# A nanobody against a helix and loop of a peptidase C39-like protein

The surface covered by this nanobody was a short helix and the adjoining loop on a peptidase C39-like domain-containing protein. The helix presented aromatic rings interspersed with small residues, while the loop offered a methionine and polar groups available for hydrogen bonding.

Target sequence, possibly a single domain of the protein: MSRWKPYNPNPRASNVGDCTVRAISKALNQDWETTYAGLSFMGFSLSDMPSANHVWSAYLRRKGFRRHLVDDHNQDIYTVRDFCEDNPKGTYILAIDGHVVCVQDGYYWDSWDSGNEIPIYYWER

Starting nanobody: EVQLVESGGGLVQPGGSLRLSCAASGRTDSVHLYGWFRQAPGKGRELVASIFRSSDITYYPDSVEGRFTISRDNAKRMVYLQMNSLRAEDTAVYYCAARIIFSPRSFENYWGQGTQVTVSS

Predicted starting complex, target first:
């Protein structure tokens, strides 16, 4: 059974590099514009882009999220799909090299099938 | 490429009000965000209000929410900060700031020289 839920809250669906806005919008159940505004203000405050790791990290901390390393269960390859199988309840934001994806209730919500990507750490509230 | 000049600072009693103004010049049509930052002695600079140039969406941290209001007049190239119910802890130098985004990886923040606000009896 596929654990991918196709999801793109971007109003224009353009190639704008908005994976952090996408994932956080799903995790917080808020529209793309609200997330974009919040990340934009945080970036302004921290003098960096909304997509910079320390910017969206600070945003998540203010929303009550805490960061954890991914437990790979001694696997050579531990994927987003594996994470979903191991975590059938709850809301998580997974950080991958160059990408961010929301996992909610055992499904990953993304604009493309990122299920084979390898998460490094995750945020949980 | 954006010049910002603050005015309206001064001495005010606790519970009082003050309105700061910021005159912007230069490439103001390229500004993404305007904001007000403050810096008290021995502390870091913190954002206390921000507004998009092209929309009315605003931001305030909890410490000033409900007491401070940012606004702008794009035709006059002015940014304002209305500060109400002032407290001693609001004492700081207040800076007007503007952000331009040039590309997905390139931005610049522009700063005014600051205006002192002192809340004291």
């Amino acid at each position: 059974m596929s654990r991918w839920k196709p999801y793109n809250p971007n109003p224009r669906a353009s190639n704008v590099g908005d994976c952090t806005v996408r994932a956080i919008s799903k995790a917080l159940n808020q529209d793309w514009e609200t997330t974009y505004a919040g990340l934009s203000f945080m970036g302004f405050s921290l003098s960096d882009m909304p997509s910079a790791n320390h910017v969206w990290s600070a945003y998540l901390r203010r929303k009550g999220f805490r960061r954890h390393l991914v437990d790979d269960h001694n696997q050579d390859i531990y994927t987003v799909r594996d994470f979903c199988e191991d975590n059938p309840k709850g809301t998580y934001i997974l950080a991958i090299d160059g990408h961010v994806v929301c996992v909610q209730d055992g499904y990953y919500w993304d604009s493309w099938d990122s299920g084979n990507e390898i998460p490094i750490y995750y945020w949980e509230r | 490429e954006v010049q910002l000049v603050e005015s309206g600072g001064g001495l005010v009693q606790p519970g009082g009000s003050l309105r700061l103004s910021c005159a912007a010049s230069g490439r103001t049509d390229s500004v993404h965000l305007y904001g007000w930052f403050r810096q008290a002695p021995g502390k870091g600079r913190e954002l206390v209000a921000s507004i998009f140039r092209s929309s009315d969406i605003t931001y305030y941290p909890d410490s000033v929410e409900g007491r401070f209001t940012i606004s702008r007049d794009n035709a006059k190239r002015m940014v304002y900060l209305q500060m109400n119910s002032l407290r001693a802890e609001d004492t700081a130098v207040y800076y007007c700031a503007a952000r331009i985004i040039f590309s997905p990886r390139s931005f610049e923040n522009y700063w005014g020289q600051g205006t002192q606000v002192t809340v004291s009896s």

All structures and effects on binding described here are computational predictions, not experimental measurements. Residues are numbered sequentially along each chain, without an antibody numbering scheme.

At the start, the binder's CDR2 lay along the target helix, around Y36, A37, S40 and F41. The target's F44 was surrounded by residues from all three CDRs and the framework, and CDR3 extended over the target loop at S47, D48 and M49. In each round, a script made one or more replacements in the incumbent, the best design up to that point.

## CDR2 on the target helix

Round 1 introduced S50F+Y59L+S103G, and the variant ranked better than the starting design. In CDR2, the binder's serine at 50 had touched the target's F41 and F44, and phenylalanine kept both while also reaching S40. Leucine at binder position 59 gave up the tyrosine's hydrogen bond to target R62, stayed against F41 and added A37. The change at 103, in CDR3, left only a glancing contact with target M49, as before.

Nearby, the binder's framework residues L47 and P61 came against target F41, while binder L33 lost S40 and F41, and binder F37 lost S45. More nonpolar cover for the helix was a plausible source of the gain, although no single replacement could be credited. All three were carried forward.

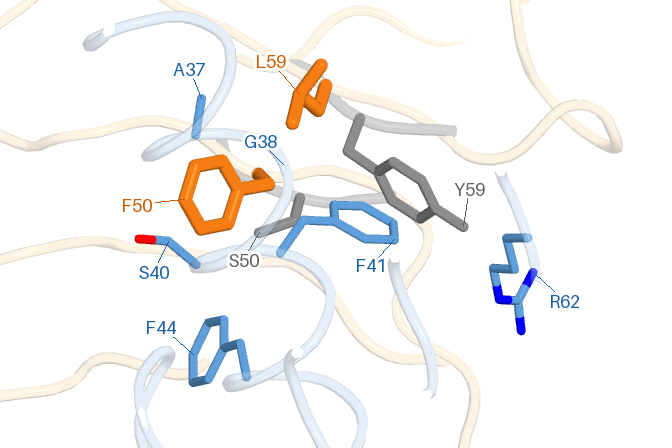
S50F and Y59L near target A37, S40, F41, F44 and R62, with old side chains in gray, new ones in orange and target residues in blue. The close-ups each come from a single predicted structure, whose polar contacts are dashed; the text counts only contacts that most of the models share.

Round 2 tried F50L+F52Y+A98G, which the calculation strongly disfavored. In the incumbent, the binder's F50 and F52 together covered the target helix from Y36 to F44, whereas A98 in CDR3 only grazed F44. The variant could not be placed reliably on the target, so its contacts were unknown. A smaller side chain at 50, an added hydroxyl at 52 or a more flexible backbone at 98 could each have contributed.

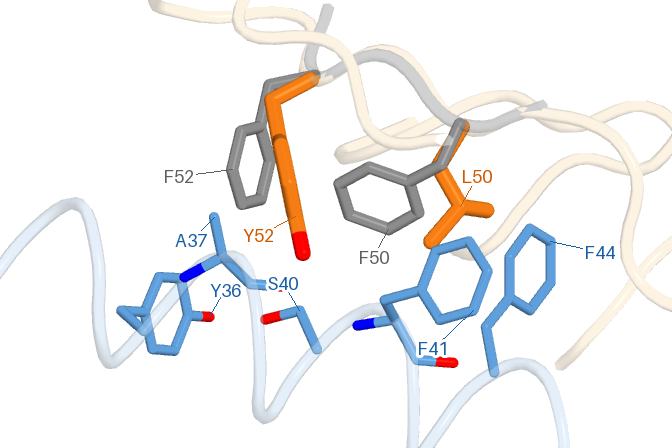
F52Y and F50L, overlaid on the incumbent's pose, beside target Y36, A37, S40, F41 and F44.

In round 3, F52W alone ranked far worse. The binder's phenylalanine had rested against target Y36, A37 and S40, and with tryptophan there was no dependable model of the complex. Because both side chains are aromatic, the result suggested that size and shape mattered here. The larger indole may not have fitted so close to the helix.

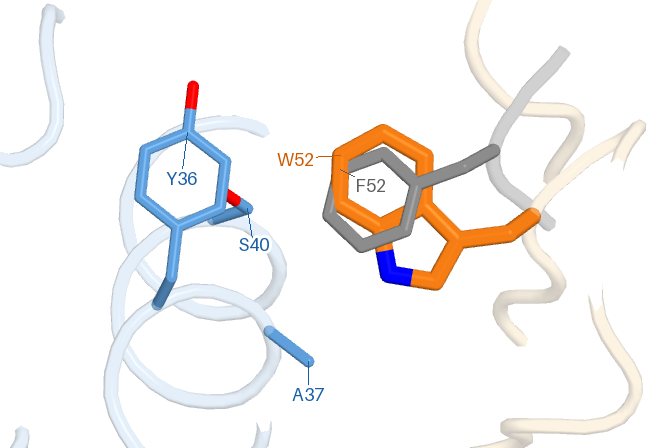
F52W beside target Y36, A37 and S40.

## CDR1 and the surroundings of target F44

L33M, in round 4, was favored by the calculation and became part of the incumbent. This CDR1 position lay against target F44 both as leucine and as methionine, so the contacts did not explain the gain. Methionine is unbranched and flexible, and it may have conformed more closely to the ring while keeping the site nonpolar.

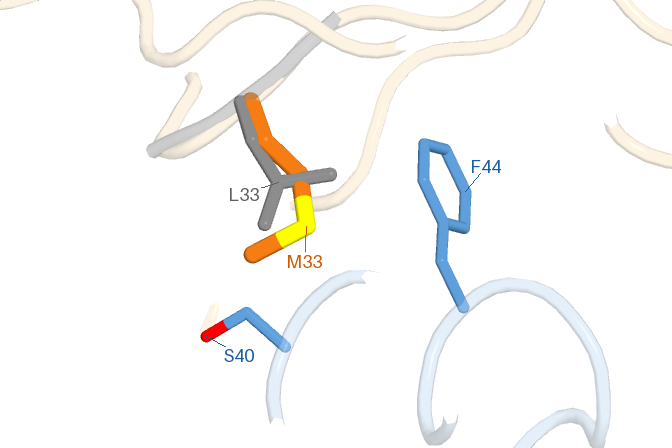
L33M near target S40 and F44.

Round 5 combined F50D+F52R+F107V and was predicted to bind much more weakly. It put charges in place of the two binder rings on the helix and shrank F107, the CDR3 residue lying across target S47, D48 and M49. No trustworthy binding mode emerged. Burying charges against a largely nonpolar helix face is generally costly, but the loss of cover on the loop could also have mattered.

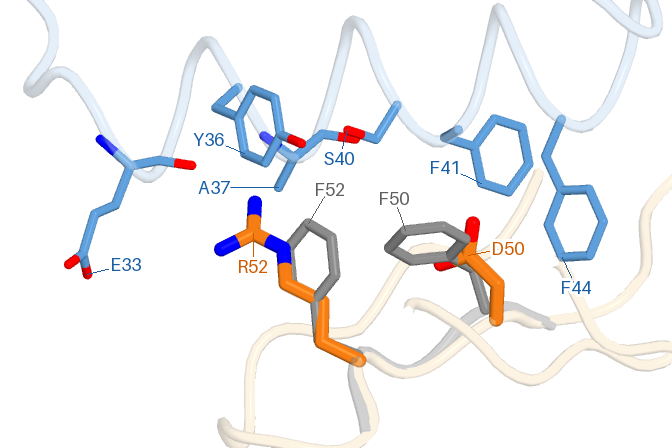
F52R and F50D, superimposed on the incumbent's pose, with target E33, Y36, A37, S40, F41 and F44.

The single replacement of round 6, Y34G, ranked far worse. The binder's Y34 had made only marginal contact with target F44, yet the glycine variant had no reliable placement. So little direct contact could hardly account for the result. The tyrosine may instead have supported the nanobody's own structure, holding CDR1 and its neighbors in position.

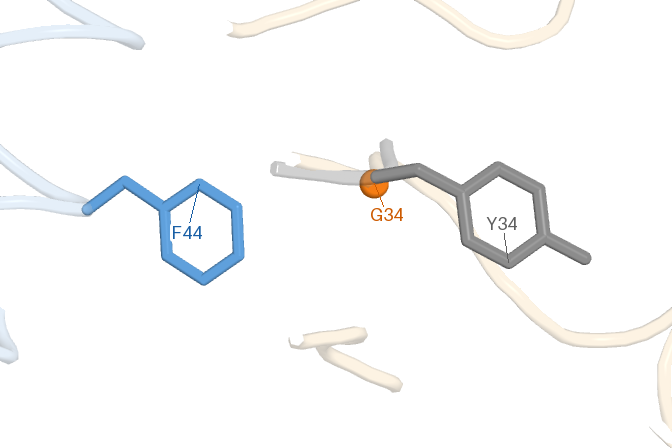
Y34G, laid onto the incumbent's pose, near target F44.

Round 7 made G35A+R99K+F107Y, and the calculation disfavored it by a wide margin. The binder's G35 had just brushed target F44, while R99 in CDR3 lay against that ring and hydrogen-bonded to the backbone of target G43 and D48. Binder F107 covered the loop. Each replacement looked conservative, but the variant's position on the target was left uncertain. Lysine keeps the charge of arginine without its flat, branched hydrogen-bonding group, and the other two changes added atoms where room may have been scarce. Their effects could not be separated.

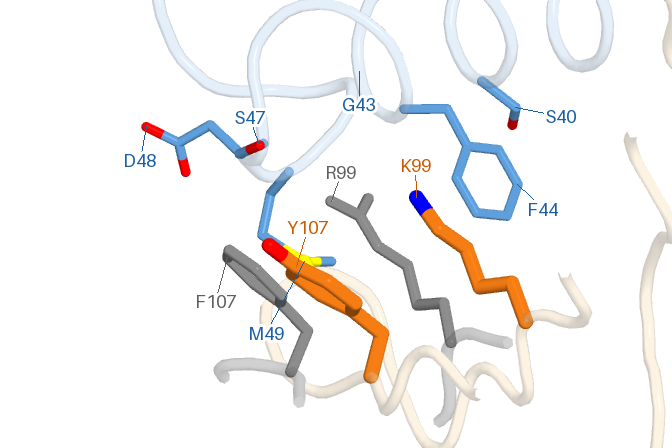
F107Y and R99K among target S40, G43, F44, S47, D48 and M49.

## CDR3 on the target loop

With I101Y in round 8, the design was predicted to bind more tightly, and the tyrosine was kept. Both the old and the new CDR3 side chain rested on target M49. Aromatic rings often pair well with methionine, and the flat face of tyrosine may have suited it better than branched isoleucine did. The binder's framework residues F37 and L47 also gained contact with target S45, so a small shift in seating may have helped.

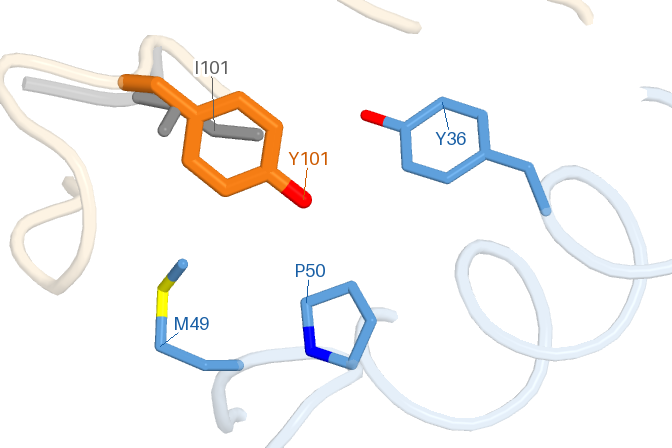
I101Y with target Y36, M49 and P50.

Round 9 tested R99N, which ranked far worse. Asparagine still touched target F44, but the arginine's hydrogen bonds to the backbone of G43 and D48 were gone. New packing between binder H32 and target Y36 did not make up the difference. The likely lesson was that polarity alone was insufficient at 99, where arginine had the reach and geometry to bridge the target's helix and loop.

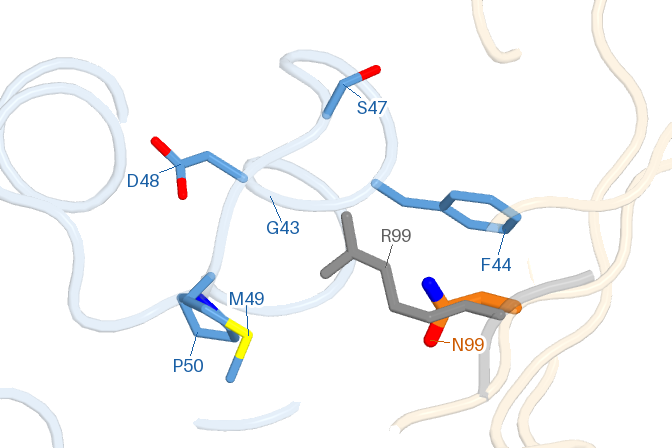
R99N near target G43, F44, S47, D48, M49 and P50.

R99I followed in round 10 and was also strongly disfavored. Isoleucine has no side-chain group that could replace the arginine's bonds to the target backbone, and this time the complex could not be modelled with confidence. With the asparagine result, this suggested that neither a short polar side chain nor a purely nonpolar one could do the arginine's job.

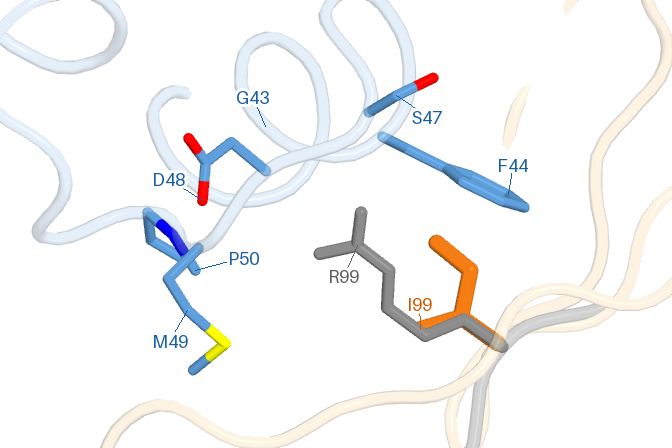
R99I, overlaid on the incumbent's pose, near target G43, F44, S47, D48, M49 and P50.

Round 11 brought Y34D+Y101L+N109R, and the predicted binding was much weaker. The variant lost the binder's ring on target M49, put a long charged side chain where N109 had touched target F44, and placed an acid at 34, on the fringe of the interface. It had no credible binding mode. Earlier rounds had shown positions 34 and 101 to be sensitive, so the result said little about 109 itself.

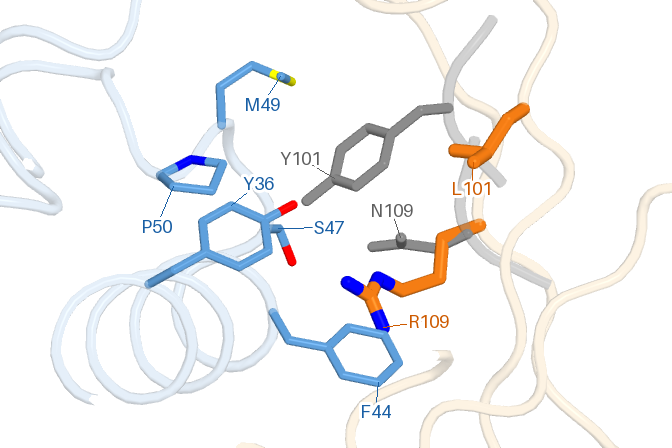
N109R and Y101L, placed on the incumbent's pose, with target Y36, F44, S47, M49 and P50.

## The binder's phenylalanines at the helix and loop

In round 12, F52L+I57F+F107L ranked far below the incumbent. Leucines replaced the binder's rings on the helix at 52 and on the loop at 107, and a ring was added at 57 in CDR2, which had scarcely reached target A37. The model gave no firm placement. Keeping these sites hydrophobic was not enough in this combination, perhaps because leucine lacks a broad flat face, though crowding at 57 was also possible.

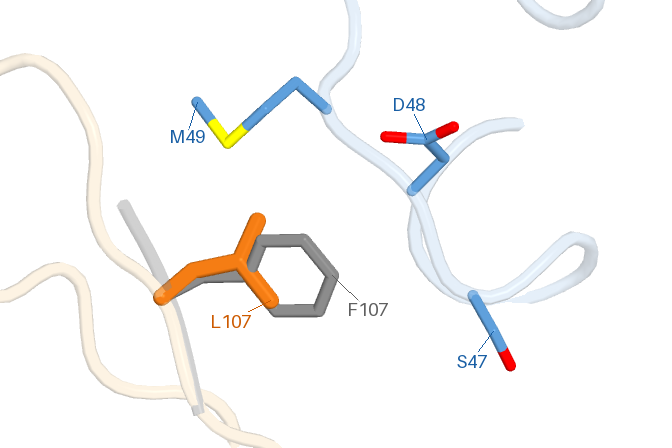
F107L, superimposed on the incumbent's pose, beside target S47, D48 and M49.

Round 13 made F50A on its own, and the calculation heavily disfavored it. The binder's ring had spanned target S40, F41 and F44, and the alanine variant could not be positioned reliably. A methyl group would probably have left a gap beside the two target phenylalanines. This supported the importance of F50 in the incumbent, without showing how much of the round 1 gain it had supplied.

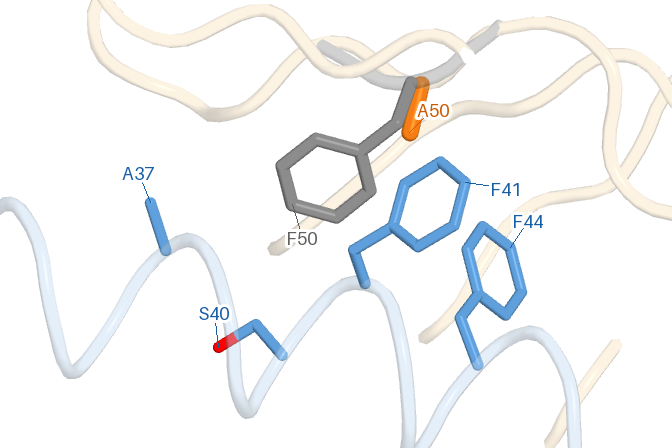
F50A, laid onto the incumbent's pose, with target A37, S40, F41 and F44.

F50Y+F52W+P104Y, the variant of round 14, was predicted to bind far more weakly. It enlarged both binder rings on the helix and removed a CDR3 proline that had only skimmed target M49. No dependable complex resulted. F52W had already caused a large drop by itself, so the tyrosines at 50 and 104 could not be judged individually.

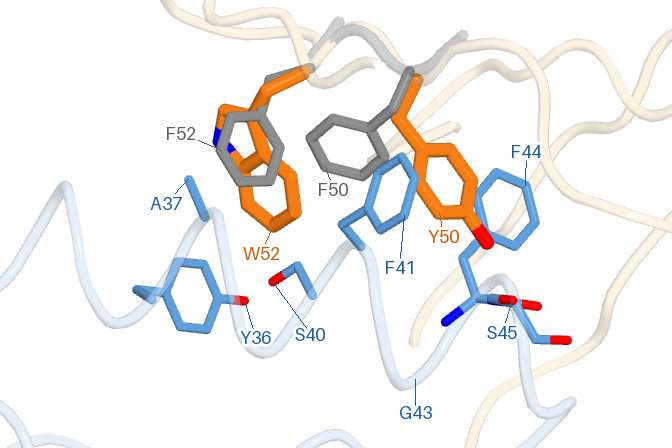
F52W and F50Y, overlaid on the incumbent's pose, along target Y36, A37, S40, F41, G43, F44 and S45.

## The CDR3 and CDR2 flanks

Y101W ranked far worse in round 15. Tryptophan lay on target M49 just as the binder's tyrosine had, so the contacts offered no explanation. Since tyrosine had outranked both isoleucine and tryptophan, the site seemed to prefer a ring of moderate size, though a role for the hydroxyl could not be excluded.

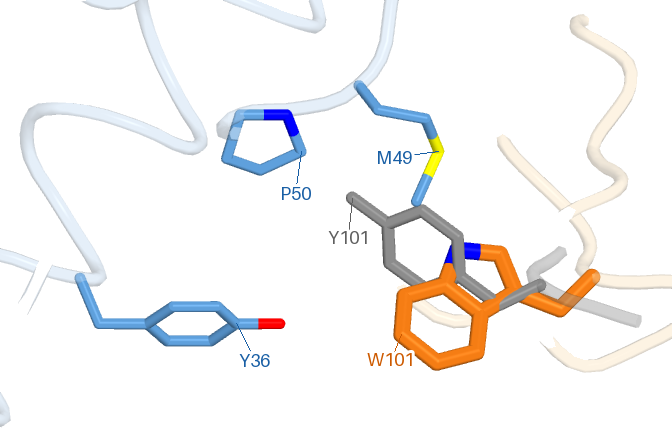
Y101W with target Y36, M49 and P50.

Round 16 tried R105K, which ranked about level with the incumbent and was not adopted. Either side chain at this CDR3 position made only slight contact with target M49. Elsewhere, binder Y101 gained target P50 and binder F37 lost target S45. A peripheral position that kept its positive charge apparently had little influence.

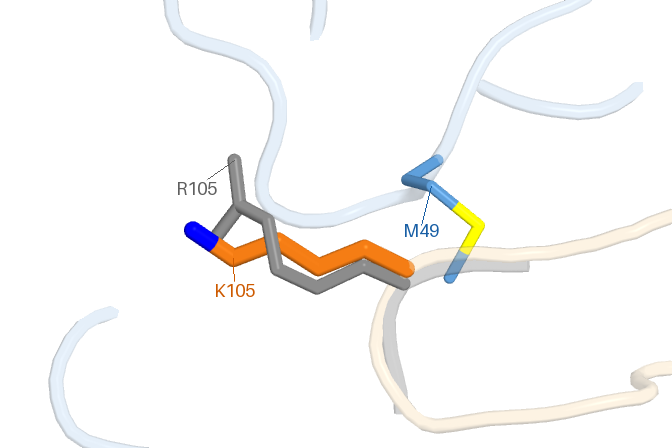
R105K near target M49.

In round 17, F50L+F52L+R99H was strongly disfavored by the calculation. It removed both binder rings from the helix and shortened the residue that had bonded to the backbone of target G43 and D48. The variant's binding mode was unresolved. The result agreed with earlier losses at these positions but could not be assigned to any one of them.

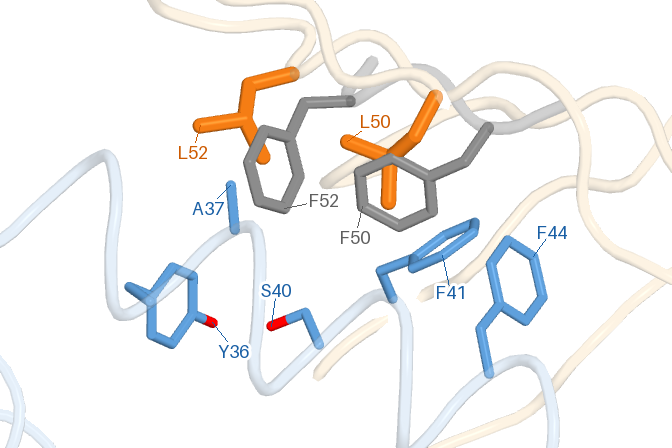
F50L and F52L beside target Y36, A37, S40, F41 and F44.

Round 18 restored the starting residue with L59Y, and the variant ranked far worse. Tyrosine kept the leucine's contacts with target A37 and F41 and added G38, but did not recover its original hydrogen bond to target R62. Binder M33, F50 and I57 also gained contacts, with target S40, A37 and E33 respectively. A wider footprint therefore did not mean better predicted binding, and the contacts left the drop unexplained. One possibility was that, with F50 present, the bulkier tyrosine disturbed the fit along the helix.

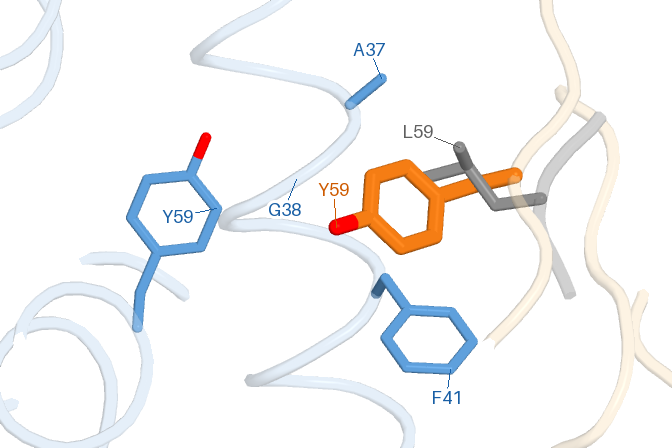
L59Y in the binder, near A37, G38, F41 and the target's own Y59.

## The assembled interface

The best design was the incumbent established in round 8, carrying L33M+S50F+Y59L+I101Y+S103G. It ranked far better than the starting nanobody, and its interface was predicted with confidence.

Final nanobody: EVQLVESGGGLVQPGGSLRLSCAASGRTDSVHMYGWFRQAPGKGRELVAFIFRSSDITLYPDSVEGRFTISRDNAKRMVYLQMNSLRAEDTAVYYCAARIYFGPRSFENYWGQGTQVTVSS

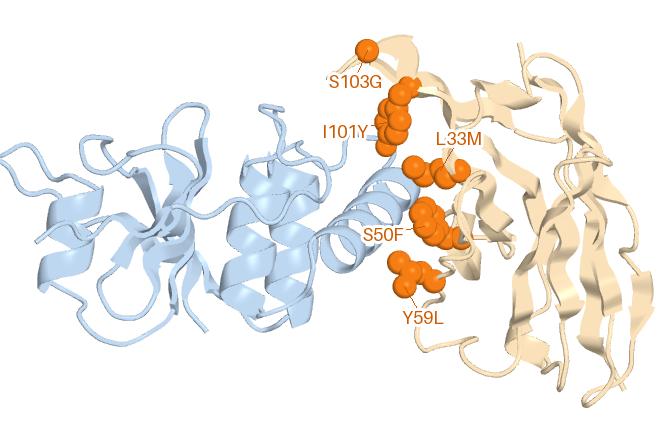
The whole final complex, with the target in pale blue, the binder in pale orange and the side chains that differ from the start as orange spheres.

## What this target wants from a binder

On the helix, the predictions favored closely fitted nonpolar cover. Binder F50 spanned target S40, F41 and F44, and F52 covered Y36, A37 and S40, with H32 hydrogen-bonding to Y36. Leucine was preferred to tyrosine at binder position 59, and methionine to leucine at 33. The binder's F37, L47, P61, A97 and N109 completed the packing around target F41 and F44, although none was tested alone.

Toward the loop, the predictions favored arginine at binder position 99, lying on target F44 and bonding to the backbone of G43 and D48. They also favored tyrosine at 101, against M49. Binder F107 covered target S47 through M49, and every variant that changed it ranked far worse, though always with other replacements present.

The changes that the calculation argued against were tryptophan at binder position 52 or 101, alanine at 50, asparagine or isoleucine at 99, and a return to tyrosine at 59. It also favored keeping binder Y34 despite its minimal contact with the target. Charges on the helix face were disfavored in the one combination that placed them at 50 and 52. Overall, the predictions favored side chains matched in size and shape to this surface over simply adding bulk or contacts.